Notes on a minibinder for a Campylobacterales chemotaxis protein

The target is a chemotaxis protein from Campylobacterales, possibly only one domain of it: MAIDNSSYDSLENTYVKIQEFFDKNQLKAEHSAMIVKHEELAELLESFDVEALEEQSKDINALHKQLDEIKEVSEKIVENLNDVGDSVSSATKVASGLDEVFLKITKIIV
The binder is an 81-residue minibinder, and its starting design reads: SEEDRDPNSPEARRRRLRHMKLVGEGYKAARALRAELGERVTLEELVAEGRATFRRQALSPEEFDIAMTAFEKQARLLLGQ

Backbone model:
């Protein structure tokens, strides 16, 4: 069985879904945080390498749990994004979800 | 296209990451140039500066279009248009 990249694939899907939302809608002030964090997600995806993380890990089971948590947060972002349209609170939830992803990633990389 | 052969190949992933990066650079450049040019910059002036900026980079026509599409969307938001 090869390296499990489902957390990467979930984060990439989150990126794509946010981009699809931006492509389909006029960008407004309430989307500003989503725009910045979407850029940061692209930067994360460029450096996110599960194989490298596993090779450097001192506790592989803890790493896999952390990756699963990141996957769960990214999937919830997509759920909240599906509700974004006429709701400022949904845009805020998407931005906050991305912040949670970045926080969890910081705990893994450092 | 080459992307249809294997969407999970290293080459396909690299192209998607390149696309993502160009989008981000478009957004960032719009914010940076708006801050530099000030509150009175028009959309036309801001877009012209964006085109000049990306024209100085070694971008293919497709890459230029990706960056400028993102730039213009961000610019319109920044100027309330």
């Amino acid at each position: 069985m090869a390296i499990d990249n489902s957390s990467y694939d979930s984060l990439e899907n989150t990126y794509v879904k946010i981009q699809e939302f931006f492509d389909k809608n006029q960008l407004k002030a309430e989307h500003s945080a989503m725009i910045v964090k979407h850029e940061e997600l692209a930067e994360l995806l460029e450096s996110f390498d599960v194989e490298a993380l596993e090779e450097q890990s001192k506790d592989i089971n803890a790493l896999h749990k952390q990756l699963d948590e990141i996957k769960e947060v990214s999937e919830k972002i997509v759920e909240n994004l599906n509700d974004v349209g006429d709701s400022v609170s949904s845009a805020t939830k998407v931005a906050s979800g991305l912040d949670e992803v970045f926080l969890k990633i910081t705990k893994i990389i450092v | 296209s080459e992307e249809d052969r294997d969407p999970n190949s290293p080459e396909a992933r690299r192209r998607r990451l390149r696309h993502m990066k160009l989008v981000g650079e478009g957004y960032k450049a719009a914010r940076a140039l708006r801050a530099e040019l000030g509150e009175r910059v028009t959309l036309e002036e801001l877009v012209a500066e964006g085109r000049a900026t990306f024209r100085r980079q070694a971008l293919s026509p497709e890459e230029f279009d990706i960056a400028m599409t993102a730039f213009e969307k961000q610019a319109r938001l920044l100027l309330g248009q």

All the structures and outcomes below were computed from modelled complexes of target and binder; none was measured. Whether any of these designs truly binds is unknown.

The site lies mostly on target helices, with a loop at one edge. It is rich in acids: D9, E12, E39, E43 and E46 all belong to the target. Between and beside them are greasier residues, Y15, F22, I35 and L45, and the target loop N25 to K28 closes one side. The starting binder met this surface with two helices. From helix 1, R13 formed a salt bridge with target D9, R16 with E12, K28 with E43 and R31 with E39, while L17 packed against L45 and Y27 against I35 and E39. From helix 3, K73 hydrogen-bonded to the backbone of target F22 and N25, and L77 packed on target L27 and K28. Each candidate below was built on the current lead and replaced it only if it scored higher.

The first candidate carried M20K, in the middle of binder helix 1. M20 had packed on target E12, Y15 and L45. The replacement is predicted to be beneficial, and K20 entered the lead. In the model, K20 kept all three of the old contacts and added a salt bridge with target E12. A likely reason is that lysine offers a positive charge to an acid that methionine could only pack against.

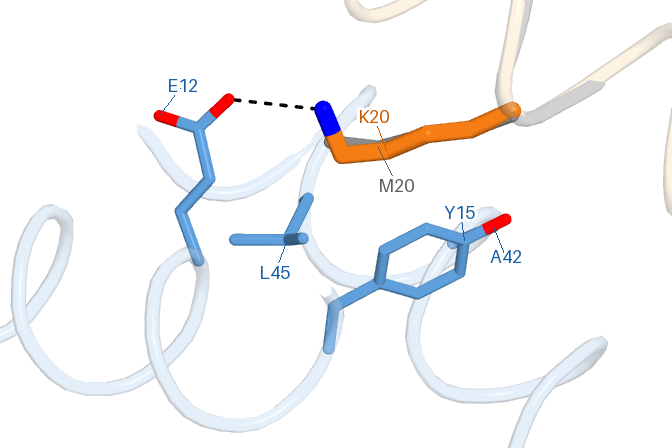
Close-up of M20K, with the old side chain in gray, the new one in orange and target residues E12, Y15, A42 and L45 in blue. Dashes in these pictures mark polar contacts in a single prediction; a bond that most other predictions lack is treated as absent in the text.

The next candidate changed the same position again, with K20E. The lysine it removed packed on target E12, Y15 and L45 and paired with E12. This candidate scored far below the current lead, so K20 stayed. The modelled pose shifted: E20 sat near target E12 with the same charge, packed on E12, Y15 and V16, and made a hydrogen bond from its own backbone to Q19. Elsewhere, binder Y27 lost its packing on I35 and E39, and binder K28 lost its salt bridge with E43. Repulsion between the two acids probably contributed.

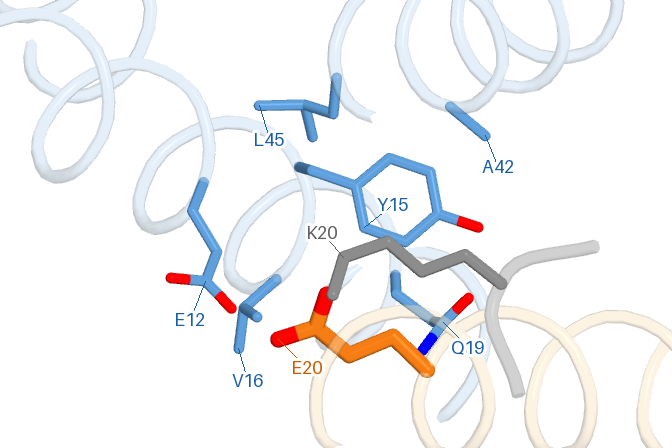
Close-up of K20E, with target residues E12, Y15, V16, Q19, A42 and L45.

Two replacements came together in the next candidate, K73F in helix 3 and Q81K in the loop at the binder's end. K73 had hydrogen-bonded to the backbone of target F22 and N25 and packed on L27; Q81 had only grazed target Q26. The pair is predicted to be strongly deleterious, and the lead was unchanged. The model gave no reliable placement for either new side chain. Phenylalanine's side chain cannot form K73's hydrogen bonds, which may explain part of the loss, but the two changes were not tested apart.

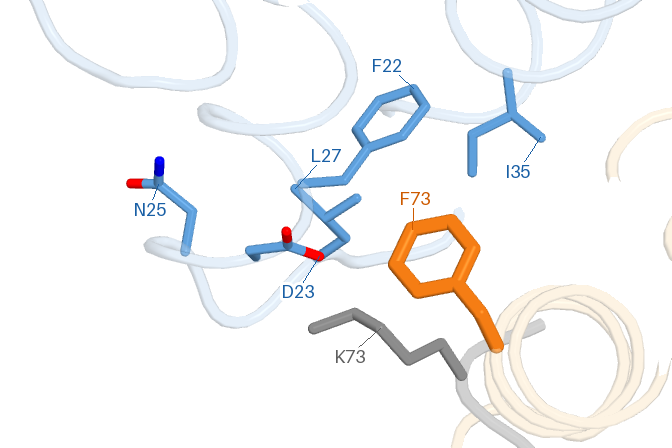
Close-up of K73F, with target residues F22, D23, N25, L27 and I35.

R13S came next, near the start of helix 1, where R13 held a salt bridge with target D9. By the model, this candidate is much less likely to bind, and R13 was kept. S13 made no lasting contact with the target. Serine is short and uncharged, so the likeliest cause is that D9 lost its partner.

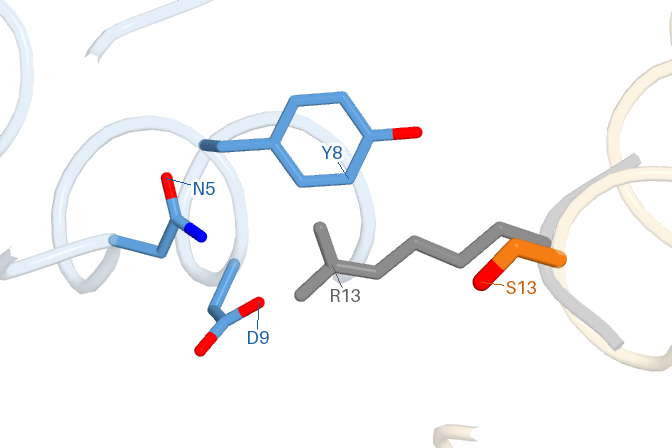
Close-up of R13S, with target residues N5, Y8 and D9.

The following candidate carried G24Y, also in helix 1. Glycine has no side chain, and G24 had come only marginally close to target E39. The replacement is predicted to impair binding severely, and the glycine remained in the lead. Where Y24 would sit could not be modelled with confidence, so the contacts do not explain the result; a bulky ring crowding a tight spot is one possibility.

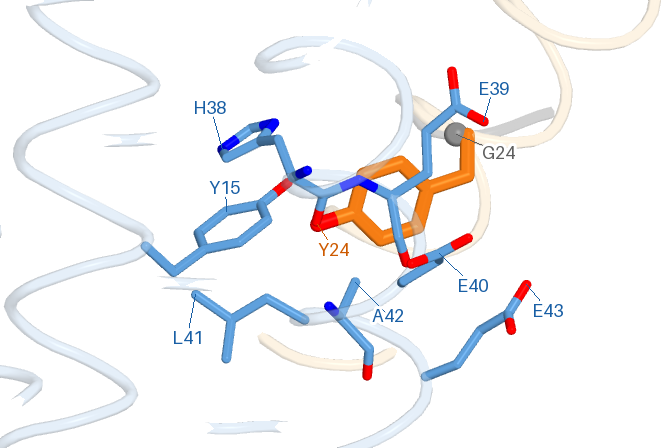
Close-up of G24Y, the variant laid onto the earlier design's pose, with target residues Y15, H38, E39, E40, L41, A42 and E43.

Another double candidate paired R13H with R16Y, one turn apart on helix 1. R13 bridged to target D9, while R16 both packed on and bridged to target E12. The modelled interface deteriorated badly, and both arginines stayed. Neither new side chain had a dependable position. The candidate gave up two full positive charges facing two acids, since histidine is at most partly charged near neutral pH and tyrosine is uncharged. That probably hurt, though the test cannot say which change cost more.

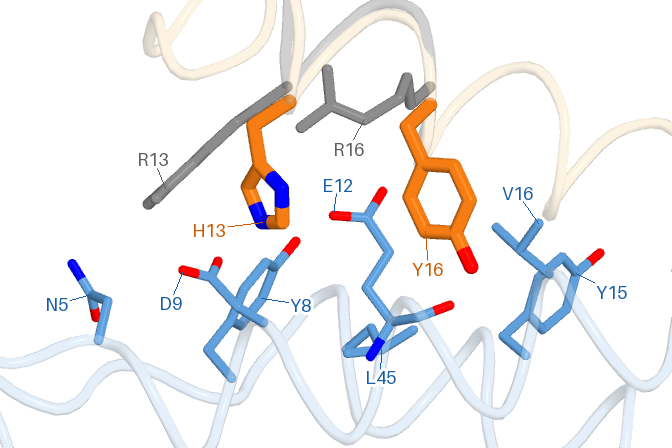
Close-up of R13H and R16Y, the variant laid onto the earlier design's pose, with target residues N5, Y8, D9, E12, Y15, V16 and L45.

Y27P was tried next. Y27 lies within helix 1 and had packed on target I35 and E39. The candidate scored far below the current lead, which kept its tyrosine. The pose moved, leaving P27 against target D23 instead. Binder K20 lost its salt bridge with E12 and its packing on Y15 and L45. Proline lacks the backbone N–H that helices use for hydrogen bonding, so a disturbed helix 1 is a reasonable inference.

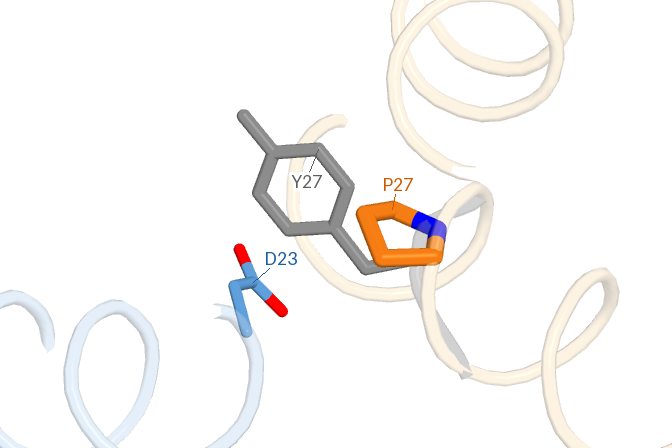
Close-up of Y27P, the old binder laid onto the new pose, with target residue D23.

The next candidate returned to the position facing target D9, with R13Y. The arginine's salt bridge with D9 was again what stood to be lost. The replacement is predicted to be highly deleterious, and R13 stayed in place. The model could not locate Y13 with confidence. Tyrosine is large, but it brings no positive charge for D9, which fits the result.

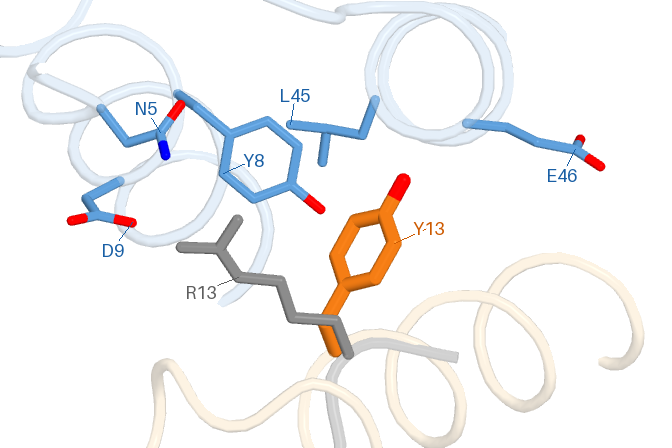
Close-up of R13Y, the variant laid onto the earlier design's pose, with target residues N5, Y8, D9, L45 and E46.

L77M followed, in helix 3, where L77 had packed on target L27 and K28. This candidate scored above the current lead, and M77 was carried forward. M77 touched the same two target residues, and binder K28, away in helix 1, gained packing on target E39. These contacts do not clearly account for the gain; methionine's more flexible chain may simply have fitted the loop better.

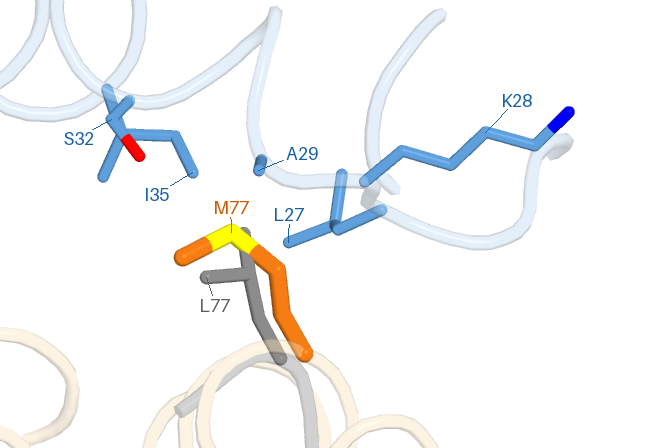
Close-up of L77M, with target residues L27, K28, A29, S32 and I35.

The next candidate combined Y27R in helix 1 with A70S in helix 3. In the lead, Y27 hydrogen-bonded to target Q19 and packed on F22, I35 and E39, while A70 had no steady contact with the target. Together the replacements are predicted to improve binding, and both joined the lead. R27 kept every contact of the tyrosine, then added a hydrogen bond to target H38 and a salt bridge with E39. S70 still touched nothing steadily, and binder K28 lost its packing on E39. The new charge pairing with E39 is a plausible source of the gain, but A70S was never tested alone, so its share is unknown.

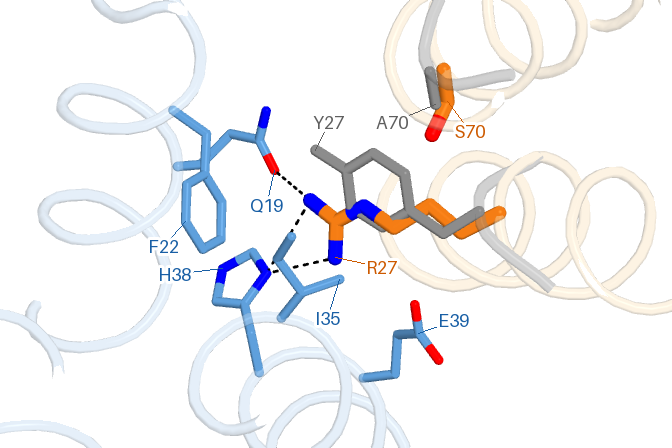
Close-up of Y27R and A70S, with target residues Q19, F22, I35, H38 and E39.

Helix 3 changed again with Q74K and M77A. Q74 had made only slight contact with target L27 and I35, whereas M77 packed on L27 and K28. By the model, this candidate is far less likely to bind, and the lead stood. Neither K74 nor A77 could be placed with any certainty. Alanine is too small to replace methionine's packing, which may be part of the answer, but Q74K could also have done harm.

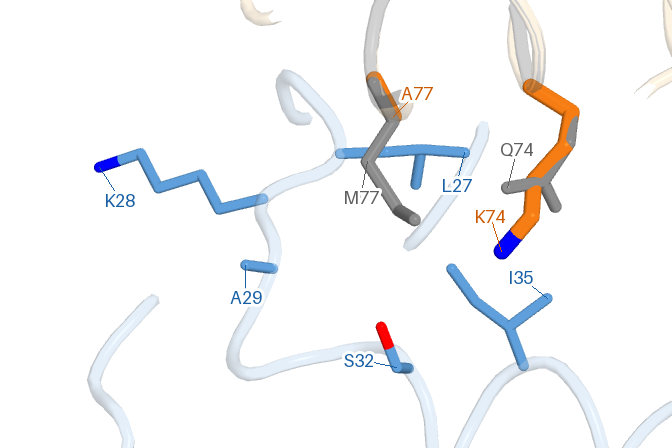
Close-up of M77A and Q74K, the variant laid onto the earlier design's pose, with target residues L27, K28, A29, S32 and I35.

K28I came next, on helix 1 of the binder, where K28 formed a salt bridge with target E43. The replacement is predicted to impair binding greatly, so the lysine was retained. The position of I28 was uncertain in the model. Isoleucine has no charge to offer E43, and that is the simplest explanation.

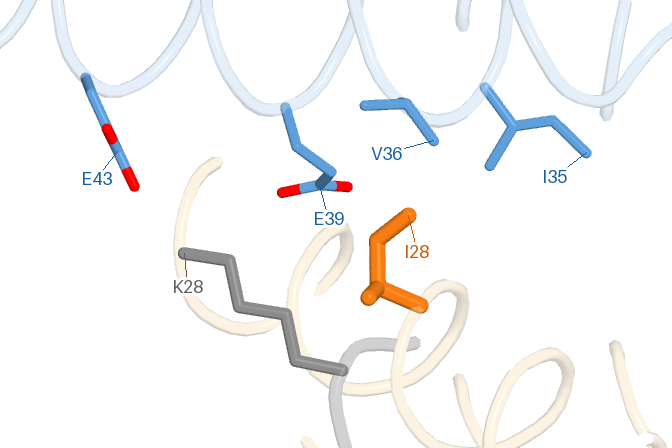
Close-up of K28I, with target residues I35, V36, E39 and E43.

The next candidate carried M77Q, removing the methionine that packed on target L27 and K28. The modelled interface was much poorer, and M77 stayed. No clear placement emerged for Q77. Glutamine is similar in length to methionine but polar, so weaker greasy packing is a fair inference.

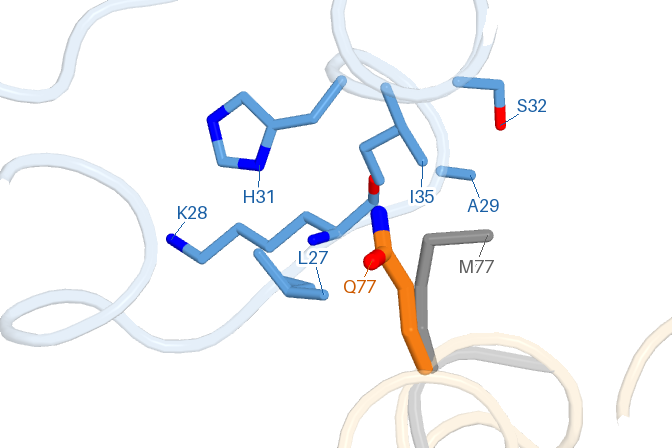
Close-up of M77Q, the variant laid onto the earlier design's pose, with target residues L27, K28, A29, H31, S32 and I35.

K20D revisited the middle of helix 1, where K20 packed on target E12, Y15 and L45 and bridged to E12. It scored far below the current lead, and the lysine was kept. The pose shifted. D20 packed on target Y15 and Q19, with its backbone hydrogen-bonding to Y15. Binder R16 gave up its salt bridge with E12, R13 formed one there, and L17 lost L45 and E46. A negative charge is a poor match for this acidic stretch, which probably matters here.

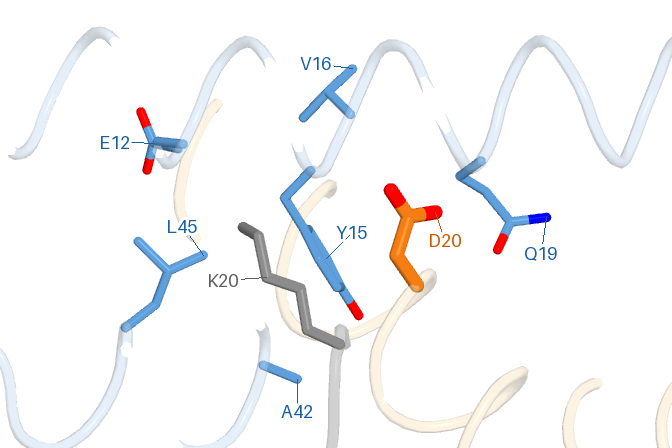
Close-up of K20D, with target residues E12, Y15, V16, Q19, A42 and L45.

The same lysine was then exchanged in K20V, with the same contacts at stake. This candidate too is predicted to be strongly deleterious, and K20 held its place. V20 packed on target Y15 and A42 but no longer reached E12 or L45. Valine is shorter and uncharged, so it could not restore the salt bridge.

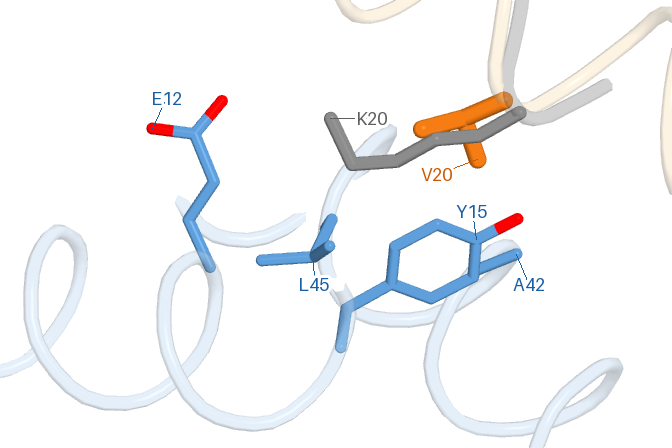
Close-up of K20V, with target residues E12, Y15, A42 and L45.

The last candidate carried R13M, once more at the salt bridge with target D9. Its predicted binding fell far below the lead's, and R13 remained. M13 had no trustworthy position. Methionine is long but uncharged, so the loss of the pairing with D9 again seems the likeliest cause.

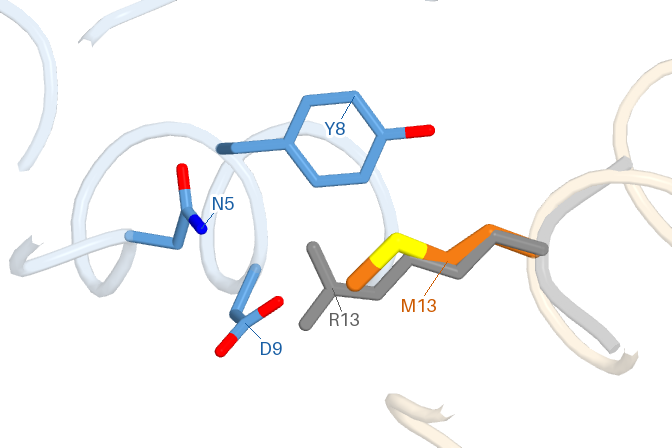
Close-up of R13M, the variant laid onto the earlier design's pose, with target residues N5, Y8 and D9.

The best design overall was therefore the lead carrying M20K, L77M, Y27R and A70S, and it scored far above the starting design: SEEDRDPNSPEARRRRLRHKKLVGEGRKAARALRAELGERVTLEELVAEGRATFRRQALSPEEFDIAMTSFEKQARMLLGQ

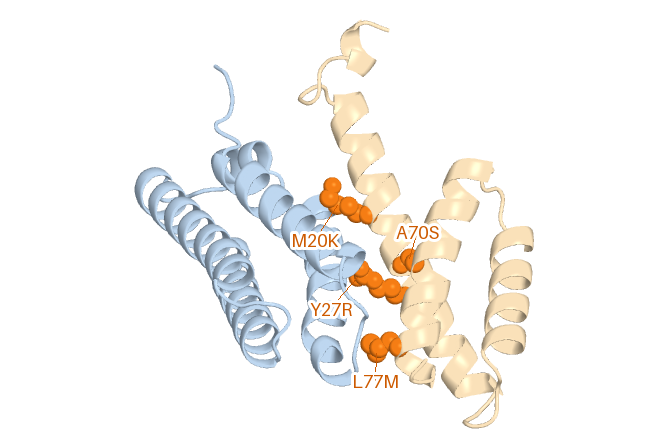
The whole final complex, target in pale blue and binder in pale orange, with the side chains that differ from the start shown as orange spheres.

What does this target want from a binder? The predictions favor a helix lined with positive charge against its acidic face. R13 serves target D9, and serine, tyrosine and methionine all failed there. K20 serves E12 while packing on Y15 and L45; methionine was weaker, and valine and both acids were far worse. K28 serves E43, where isoleucine failed. At position 27, arginine is favored for reaching E39, Q19 and H38, though it arrived together with A70S, and proline should be avoided. R16 and R31 also pair with acids, E12 and E39, but R16 was changed only alongside R13, and R31 was never tested.

On helix 3, the predictions favor a long, greasy, flexible side chain at 77 against target L27 and K28: methionine over leucine, with glutamine poor and alanine poor in a paired test. K73 is best kept for its hydrogen bonds to the target's backbone, although its one replacement was also paired. Finally, the predictions advise against negative charge at position 20 and a bulky ring at G24.